# Mutating a nanobody against a DUF3168 protein

The target was the DUF3168 domain-containing protein from *Lichenihabitans psoromatis*.

Target sequence: MIEPTYALQVAMTAALKAGQGVGAPLFDRVPVTTPDPYVSLGDHRFVPAAADCLDRLGAVHSTLHVFSTAYGSKEARAIAGAIIDRLDHAVIDLGPDWGAIEIAFTGSRIVPEPDGKTSHVVITFTTLLDPA

Starting nanobody, numbered sequentially rather than by an antibody scheme: QVQLQESGGGLVQPGGSLRLSCAASGTTIGTKPMGWYRQAPGKERELVASISSVGKTRYAESVEGRFTISRDNVKNTLYLQMNSLKPEDTAMYYCRDLRRNSWGQGTQVTVSS

Computed backbone of the complex, before any changes:
């Protein structure tokens, strides 16, 4: 079985970069000195299908992180909103190995950072994979 | 067994319109992501329109503003309204249940002057 998370990451990146983008650069692996705001999108976890009645290969759980040091949380929330708007229920064809998939937004939350200055929004998505 | 049957294709002049239909059986399309693909001679199939499980639509850049995907859950039928047709739209058109590897047999659309 070909591992699905890289193909999904590429597709998500393209969706987030389309048009005027989401208001921040996107990174798979964030460089140590990256200026804010930015989005980290390299966190995907593939979970094999449960033993229930679903006809699925499994799911990919994706976690995106938004960081901003602008006053208050307005910038981080706006970037998060743009991410959710572009990815939630996006239908994407991942090619012959994985076919078409639909991304589902599953939640977001603001996480306090130790410096008291950084707004950090965590955004989660689930993508179900069908059998080949 | 899922079965998808496309209809509504034909020969049309540039600038004309056609509405494709895809009757589905063995599945309920109203809660599934569905799509229309096309394949021109010598080219790979391409997704031209999709409708998500909740009704969110997306279109290929080449057809945006001219094509509209919709579905009728009572008739269990997917539609593609194609307006302002161009010779480049000439292809075999297929509907698909995007969560399954289920394809129809296709309906030919030919746009010629």
């Amino acid at each position: 079985m070909i591992e699905p998370t890289y193909a999904l990451q590429v597709a998500m990146t393209a969706a987030l970069k389309a048009g005027q983008g989401v208001g921040a650069p996107l990174f798979d692996r964030v460089p140590v000195t990256t200026p804010d705001p930015y989005v980290s999108l390299g966190d995907h976890r593939f979970v094999p299908a449960a033993a229930d009645c679903l006809d699925r290969l499994g799911a990919v759980h994706s976690t995106l992180h938004v960081f901003s040091t602008a006053y208050g949380s307005k910038e981080a929330r706006a970037i998060a909103g743009a991410i959710i708007d572009r990815l939630d229920h996006a239908v994407i064809d991942l090619g012959p190995d994985w076919g078409a998939i639909e991304i589902a937004f599953t939640g977001s939350r603001i996480v306090p950072e130790p410096d008291g200055k950084t707004s950090h929004v965590v955004i989660t998505f689930t993508t179900l994979l069908d059998p080949a | 067994q899922v079965q998808l049957q496309e209809s509504g294709g034909g020969l049309v002049q540039p600038g004309g319109s056609l509405r494709l239909s895809c009757a589905a059986s063995g599945t309920t399309i109203g809660t599934k992501p569905m799509g229309w693909y096309r394949q021109a001679p010598g080219k790979e199939r391409e997704l031209v329109a999709s409708i998500s499980s909740v009704g969110k639509t997306r279109y290929a850049e080449s057809v945006e503003g001219r094509f509209t995907i919709s579905r009728d859950n009572v008739k269990n039928t997917l539609y593609l309204q194609m307006n302002s047709l161009k010779p480049e739209d000439t292809a075999m058109y297929y509907c698909r249940d995007l969560r399954r590897n289920s394809w129809g047999q296709g309906t030919q659309v030919t746009v010629s002057s």

All structures and binding changes described here were predicted by a computational model, and none was measured.

## Arg96Gln

Arg96Gln, in the nanobody's CDR3 loop, left predicted binding about the same. Neither arginine nor glutamine made a lasting contact with the target, which may be why removing the charge mattered so little. The starting design was kept.

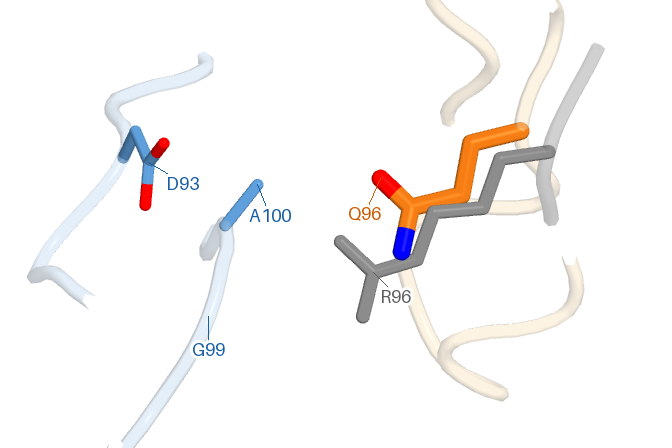
Arg96Gln, with the old side chain in gray, the new one in orange and target residues Asp93, Gly99 and Ala100 in blue. Here and below, any dashes link polar atoms that lie close in one sampled model; the text goes by what most predictions agree on, which may be fewer bonds.

## Leu98Arg + Arg99Tyr

This CDR3 pair was predicted to impair binding. Leu98 had rested on the target's Ala100, while Arg99 had formed a salt bridge with target Asp130, despite lying near the like charge of target Arg56. The variant could not be placed reliably, so its new contacts were unknown. Giving up both a nonpolar contact and a charge pair was a plausible cause.

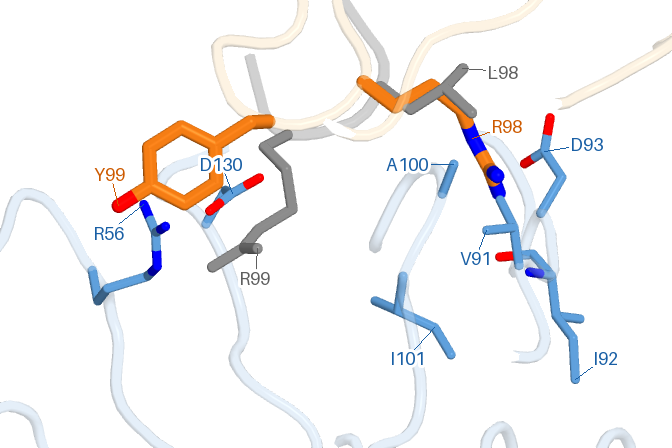
Leu98Arg + Arg99Tyr laid onto the earlier design's pose, with target residues including Arg56, Ala100 and Asp130.

## Pro33Val + Ser52Arg + Arg58Met

These three mutations brought a large predicted loss. Pro33 in CDR1 had only grazed target Val91 and Glu102, while Ser52 and Arg58 in CDR2 had lain against target His89 and Ala90, respectively. No dependable binding arrangement emerged. Arginine may have been too bulky for the serine's place, but its effect could not be separated from the others.

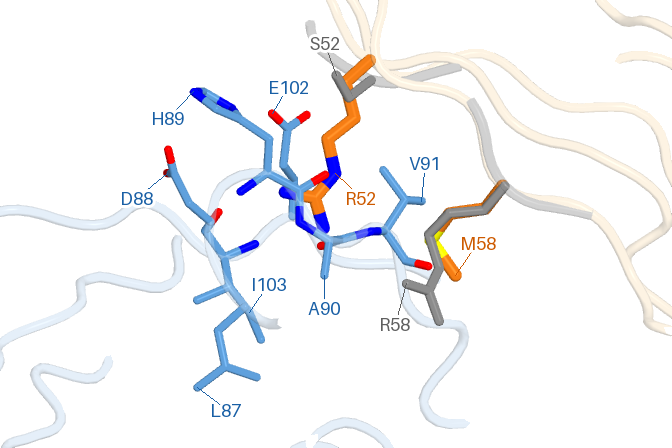
Ser52Arg and Arg58Met laid onto the earlier design's pose, with target residues including His89, Ala90 and Val91.

## Ser52Gly + Val54Ile

The modelled interaction got weaker with Ser52Gly + Val54Ile. Both original CDR2 residues had leaned on the target's His89, and the position of their replacements was uncertain. Glycine loosens a backbone and isoleucine adds bulk, so either could have disturbed the fit around the histidine.

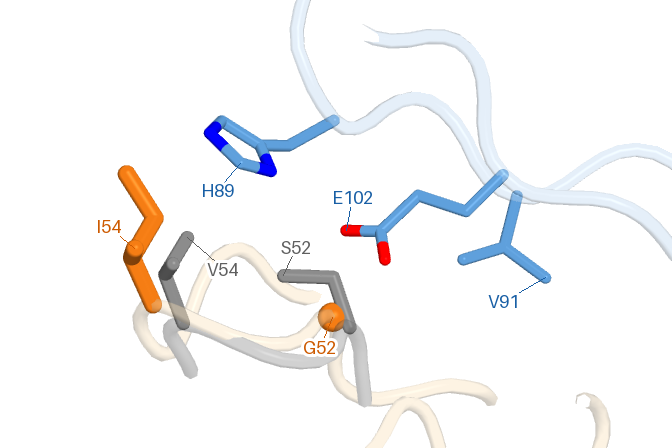
Ser52Gly + Val54Ile beside target His89, Val91 and Glu102.

## Ser53Arg + Val54His

The Ser53Arg + Val54His variant was predicted to bind more weakly. In CDR2, Ser53 had hydrogen-bonded to target Glu102 through both backbone and side chain, and Val54 had touched target His89. Arginine can pair with glutamate, but the model found no convincing pose. The small serine may have offered a geometry that a longer side chain could not reproduce, although the new histidine could also have been responsible.

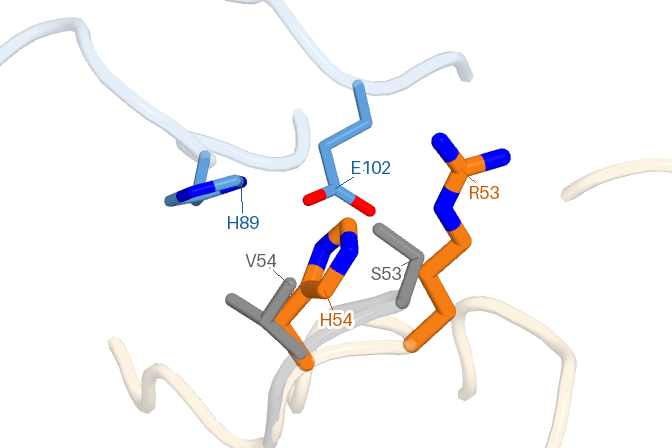
Ser53Arg + Val54His with target His89 and Glu102.

## Leu98Val

Leu98Val was predicted to improve binding. Leucine at this CDR3 position had contacted target Ala100, and valine kept that contact while also meeting target Val91. Its shorter, branched shape apparently sat better on this nonpolar patch of the target's strands. The variant became the best design so far.

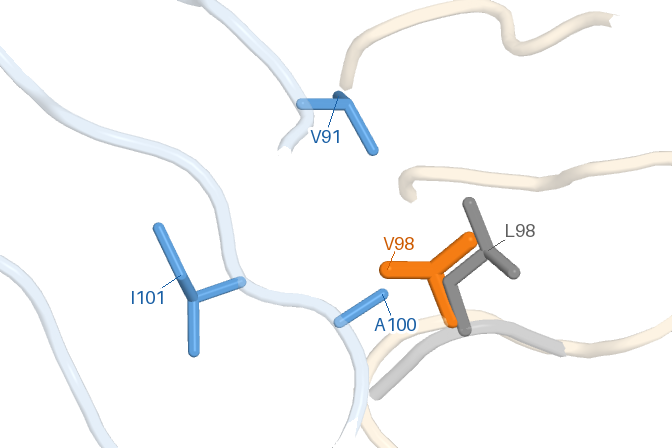
Leu98Val with target Val91, Ala100 and Ile101.

## Arg58Asp

Added to the Val98 design, Arg58Asp was inferior by the score. The CDR2 arginine had lain against target Ala90 and hydrogen-bonded to the backbone of target Val91. Aspartate held no steady contact, and the bond between framework Tyr37 and target Asp93 also disappeared. The short, acidic side chain probably lacked the reach to replace arginine.

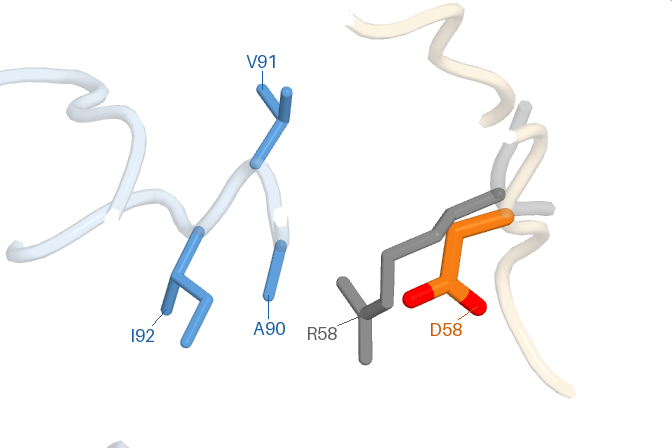
Arg58Asp with target Ala90, Val91 and Ile92.

## Arg96Thr + Arg100Asn

Together, Arg96Thr + Arg100Asn gave a predicted gain. Arg96 had merely brushed target Gly99 and Ala100, and neither Arg100 nor the two new CDR3 residues engaged the target consistently. Elsewhere, framework Leu47 gained contact with target Asp93. The contacts at the mutated positions did not explain the gain, which may have been indirect. Both mutations joined Val98 in the best design so far.

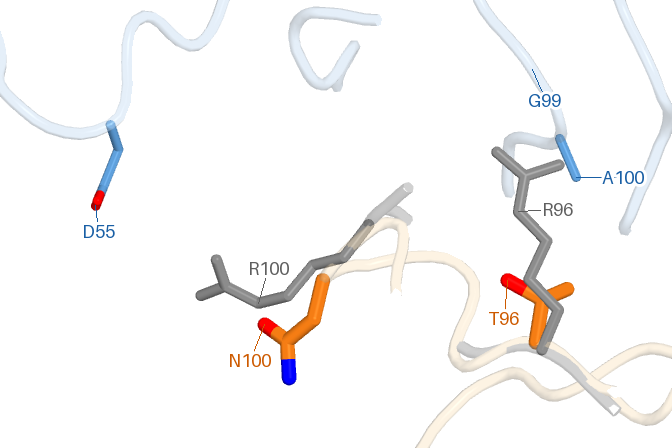
Arg96Thr + Arg100Asn with target Asp55, Gly99 and Ala100.

## Val98Trp

With Val98Trp, the modelled interaction got much weaker. Valine had nestled against target Val91, Ala100 and Ile101, whereas the tryptophan variant had no trustworthy placement. With the rest of CDR3 unchanged, the large ring presumably could not be accommodated where valine had fitted.

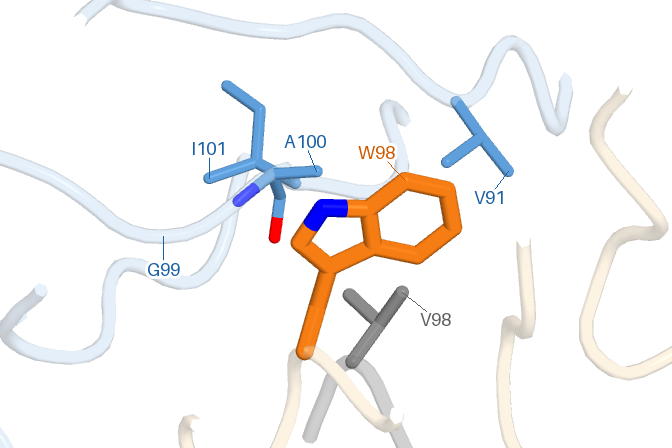
Val98Trp with target Val91, Gly99, Ala100 and Ile101.

## Arg58Asp alongside Thr96 and Asn100

In the design now carrying Thr96 and Asn100, Arg58Asp was again predicted to impair binding. Arginine's packing against target Ala90 gave way to a glancing contact between aspartate and target Val91. The same result in two backgrounds suggested that this position benefited from arginine's length, its charge or both.

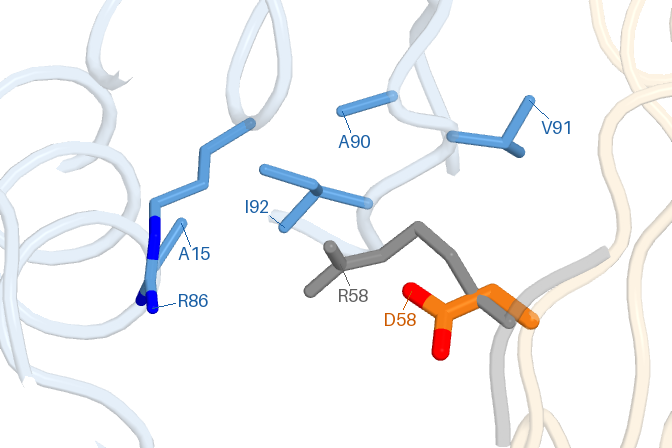
Arg58Asp with target residues including Arg86, Ala90, Val91 and Ile92.

## Ser50Ile + Arg58Val

A large predicted loss followed Ser50Ile + Arg58Val in CDR2. Ser50 had both touched target Val91 and hydrogen-bonded to its backbone, while Arg58 had met target Ala90. The new contacts could not be established. Although those target side chains are nonpolar, an exposed strand backbone still favors polar partners, so losing the serine's hydroxyl may have contributed.

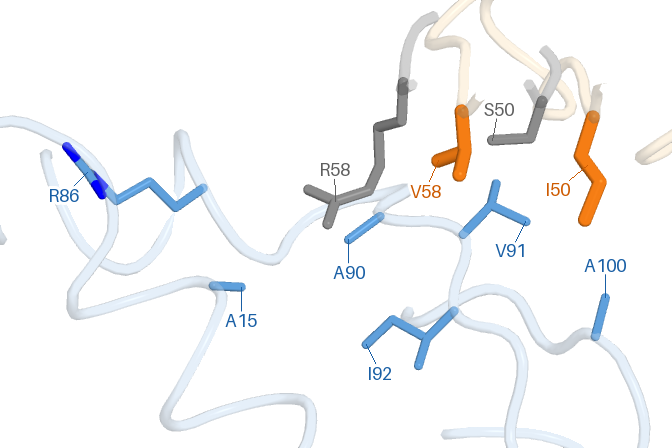
Ser50Ile + Arg58Val with target residues including Ala90, Val91 and Ile92.

## Thr96Trp + Asp97Ile + Val98Trp

This CDR3 triple variant was predicted to bind far more tightly, and it became the best design so far. Where Thr96 had made no steady contact, Trp96 covered target Val91 and Ala100, part of the patch previously occupied by Val98. Trp98 kept valine's contact with target Ile101 and extended to Leu57, Leu128, Leu129 and Asp130. Position 97 had no stable target contact before or after.

Unchanged binder residues gained contacts too. Pro33 settled against target Glu102, while Arg99 reached target Leu57 and hydrogen-bonded to the backbone of target Asp55.

Val98Trp alone had been a large predicted loss in the same background, so its effect depended on its neighbors. One reading is that Trp96 took over the original patch while Trp98 spread onto adjacent hydrophobic surface, perhaps helped by Ile97 altering the loop's shape. The credit belonged to the combination.

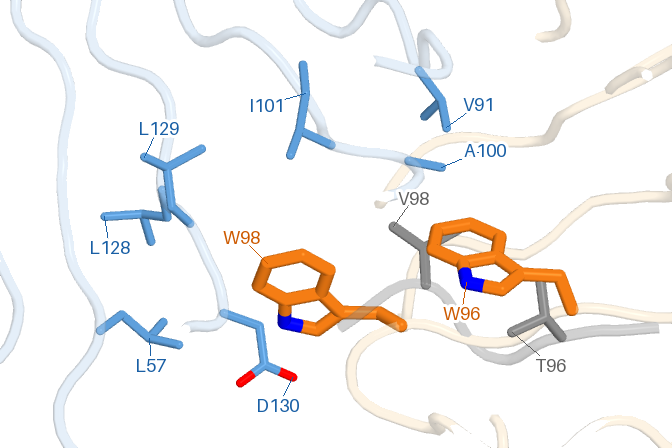
Thr96Trp and Val98Trp with target Leu57, Val91, Ala100, Ile101, Leu128, Leu129 and Asp130.

## Arg99Tyr

Arg99Tyr weakened the modelled interaction of the double-tryptophan design. Tyrosine still touched target Leu57 and picked up Pro131, but arginine's salt bridge to target Asp130 and its bond to the Asp55 backbone were gone. The binder's Trp98 also lost contact with Leu57. Aromatic packing seemed a poor trade for those polar interactions.

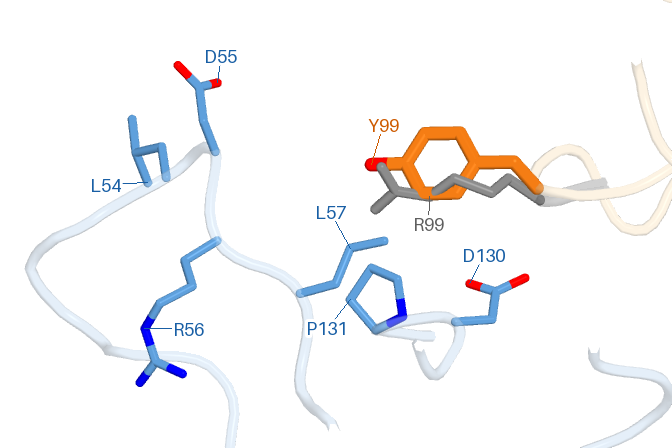
Arg99Tyr with target residues including Asp55, Leu57, Asp130 and Pro131.

## Ser52Ala + Val54Ile

Ser52Ala + Val54Ile was far inferior by the score. Both new CDR2 side chains still lay against target His89, so local contacts did not account for the loss. Over in CDR3, Trp98 lost target Leu129, and Arg99 lost its bond to the backbone of target Asp55. Small changes around His89 may have shifted how the whole nanobody sat.

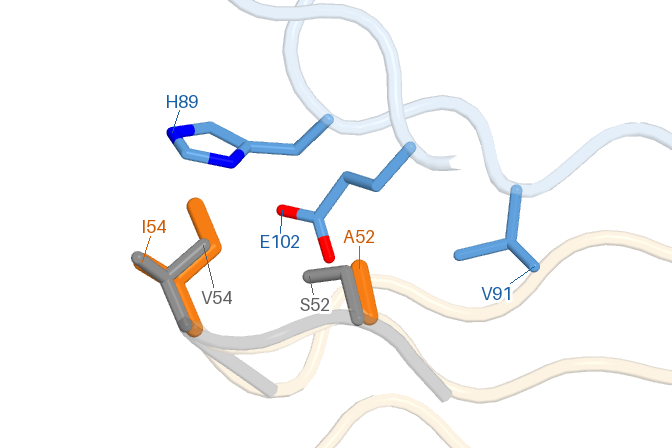
Ser52Ala + Val54Ile beside target His89, Val91 and Glu102.

## Pro33Gly + Arg58Lys + Arg99Thr

This variant, with a mutation in each CDR, was predicted to bind much more weakly. Pro33 had contacted target Glu102, Arg58 had stretched along target Ala90 and Ile92, and Arg99 had engaged target Asp55, Leu57 and Asp130. The resulting complex was too uncertain to interpret. Threonine cannot form arginine's salt bridge, but any of the three mutations could have contributed.

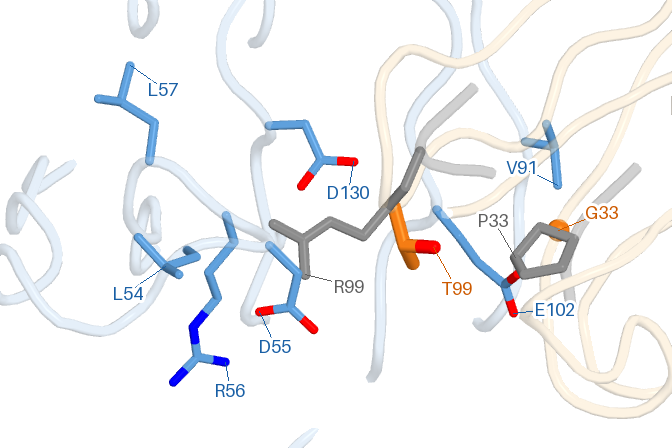
Pro33Gly and Arg99Thr with target residues including Asp55, Leu57, Glu102 and Asp130.

## Lys56Ser

Lys56Ser produced a predicted loss. The CDR2 lysine had hydrogen-bonded to the backbones of target Asp85 and Asp88 and rested against His89. Serine only skimmed the histidine, and was probably too short to reach those backbone oxygens.

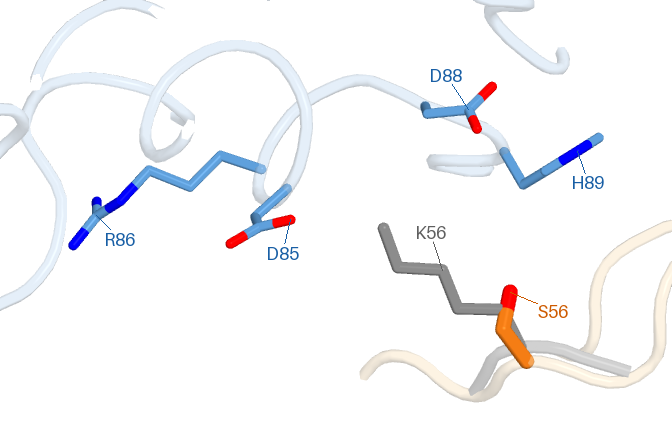
Lys56Ser with target Asp85, Arg86, Asp88 and His89.

## The final design

The best design overall carried Arg96Trp + Asp97Ile + Leu98Trp + Arg100Asn relative to the start, all in CDR3. It was predicted to bind far more tightly than the starting nanobody, and its interface was modelled with confidence.

Final sequence: QVQLQESGGGLVQPGGSLRLSCAASGTTIGTKPMGWYRQAPGKERELVASISSVGKTRYAESVEGRFTISRDNVKNTLYLQMNSLKPEDTAMYYCWIWRNNSWGQGTQVTVSS

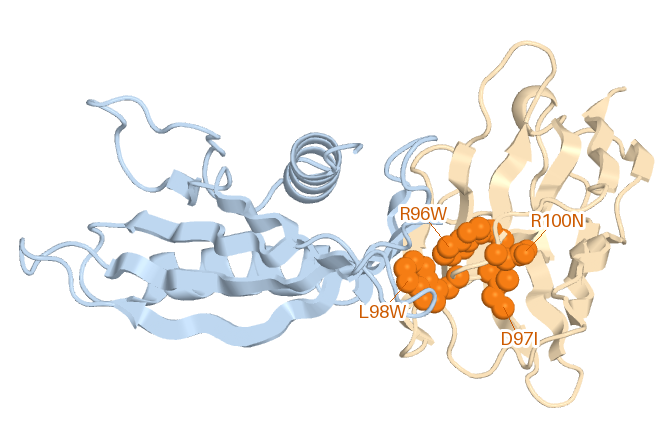
The whole final complex, with the target in pale blue, the binder in pale orange and the side chains that differ from the start as orange spheres.

## What this target wants from a binder

The predictions favored broad hydrophobic coverage from CDR3, with Trp96 on target Val91 and Ala100, and Trp98 across target Leu57, Ile101, Leu128 and Leu129. These tryptophans are best kept as a set with Ile97. Beside them, position 99 favored arginine, which paired with target Asp130 and bonded to the Asp55 backbone.

In CDR2, the predictions favored the original residues. Small polar serines at 50 and 53 bonded to the target's Val91 backbone and Glu102, while compact Ser52 and Val54 fitted against target His89. Long, basic side chains suited 56 and 58, with lysine reaching the target backbone at Asp85 and Asp88 and arginine lying along Ala90 and Ile92. Further support came from Pro33 on target Glu102, framework Tyr37 and Leu47 around target Asp93, and Asn101 at the backbone of target Ala132, though only Pro33 among these was varied.

By the same predictions, the single changes to avoid were aspartate at 58, serine at 56, tyrosine at 99 and tryptophan at 98 without its accompanying mutations. Every variant altering binder position 33, 50, 52, 53 or 54 was also a predicted loss, but those mutations came only in combinations, so their individual costs remained unknown.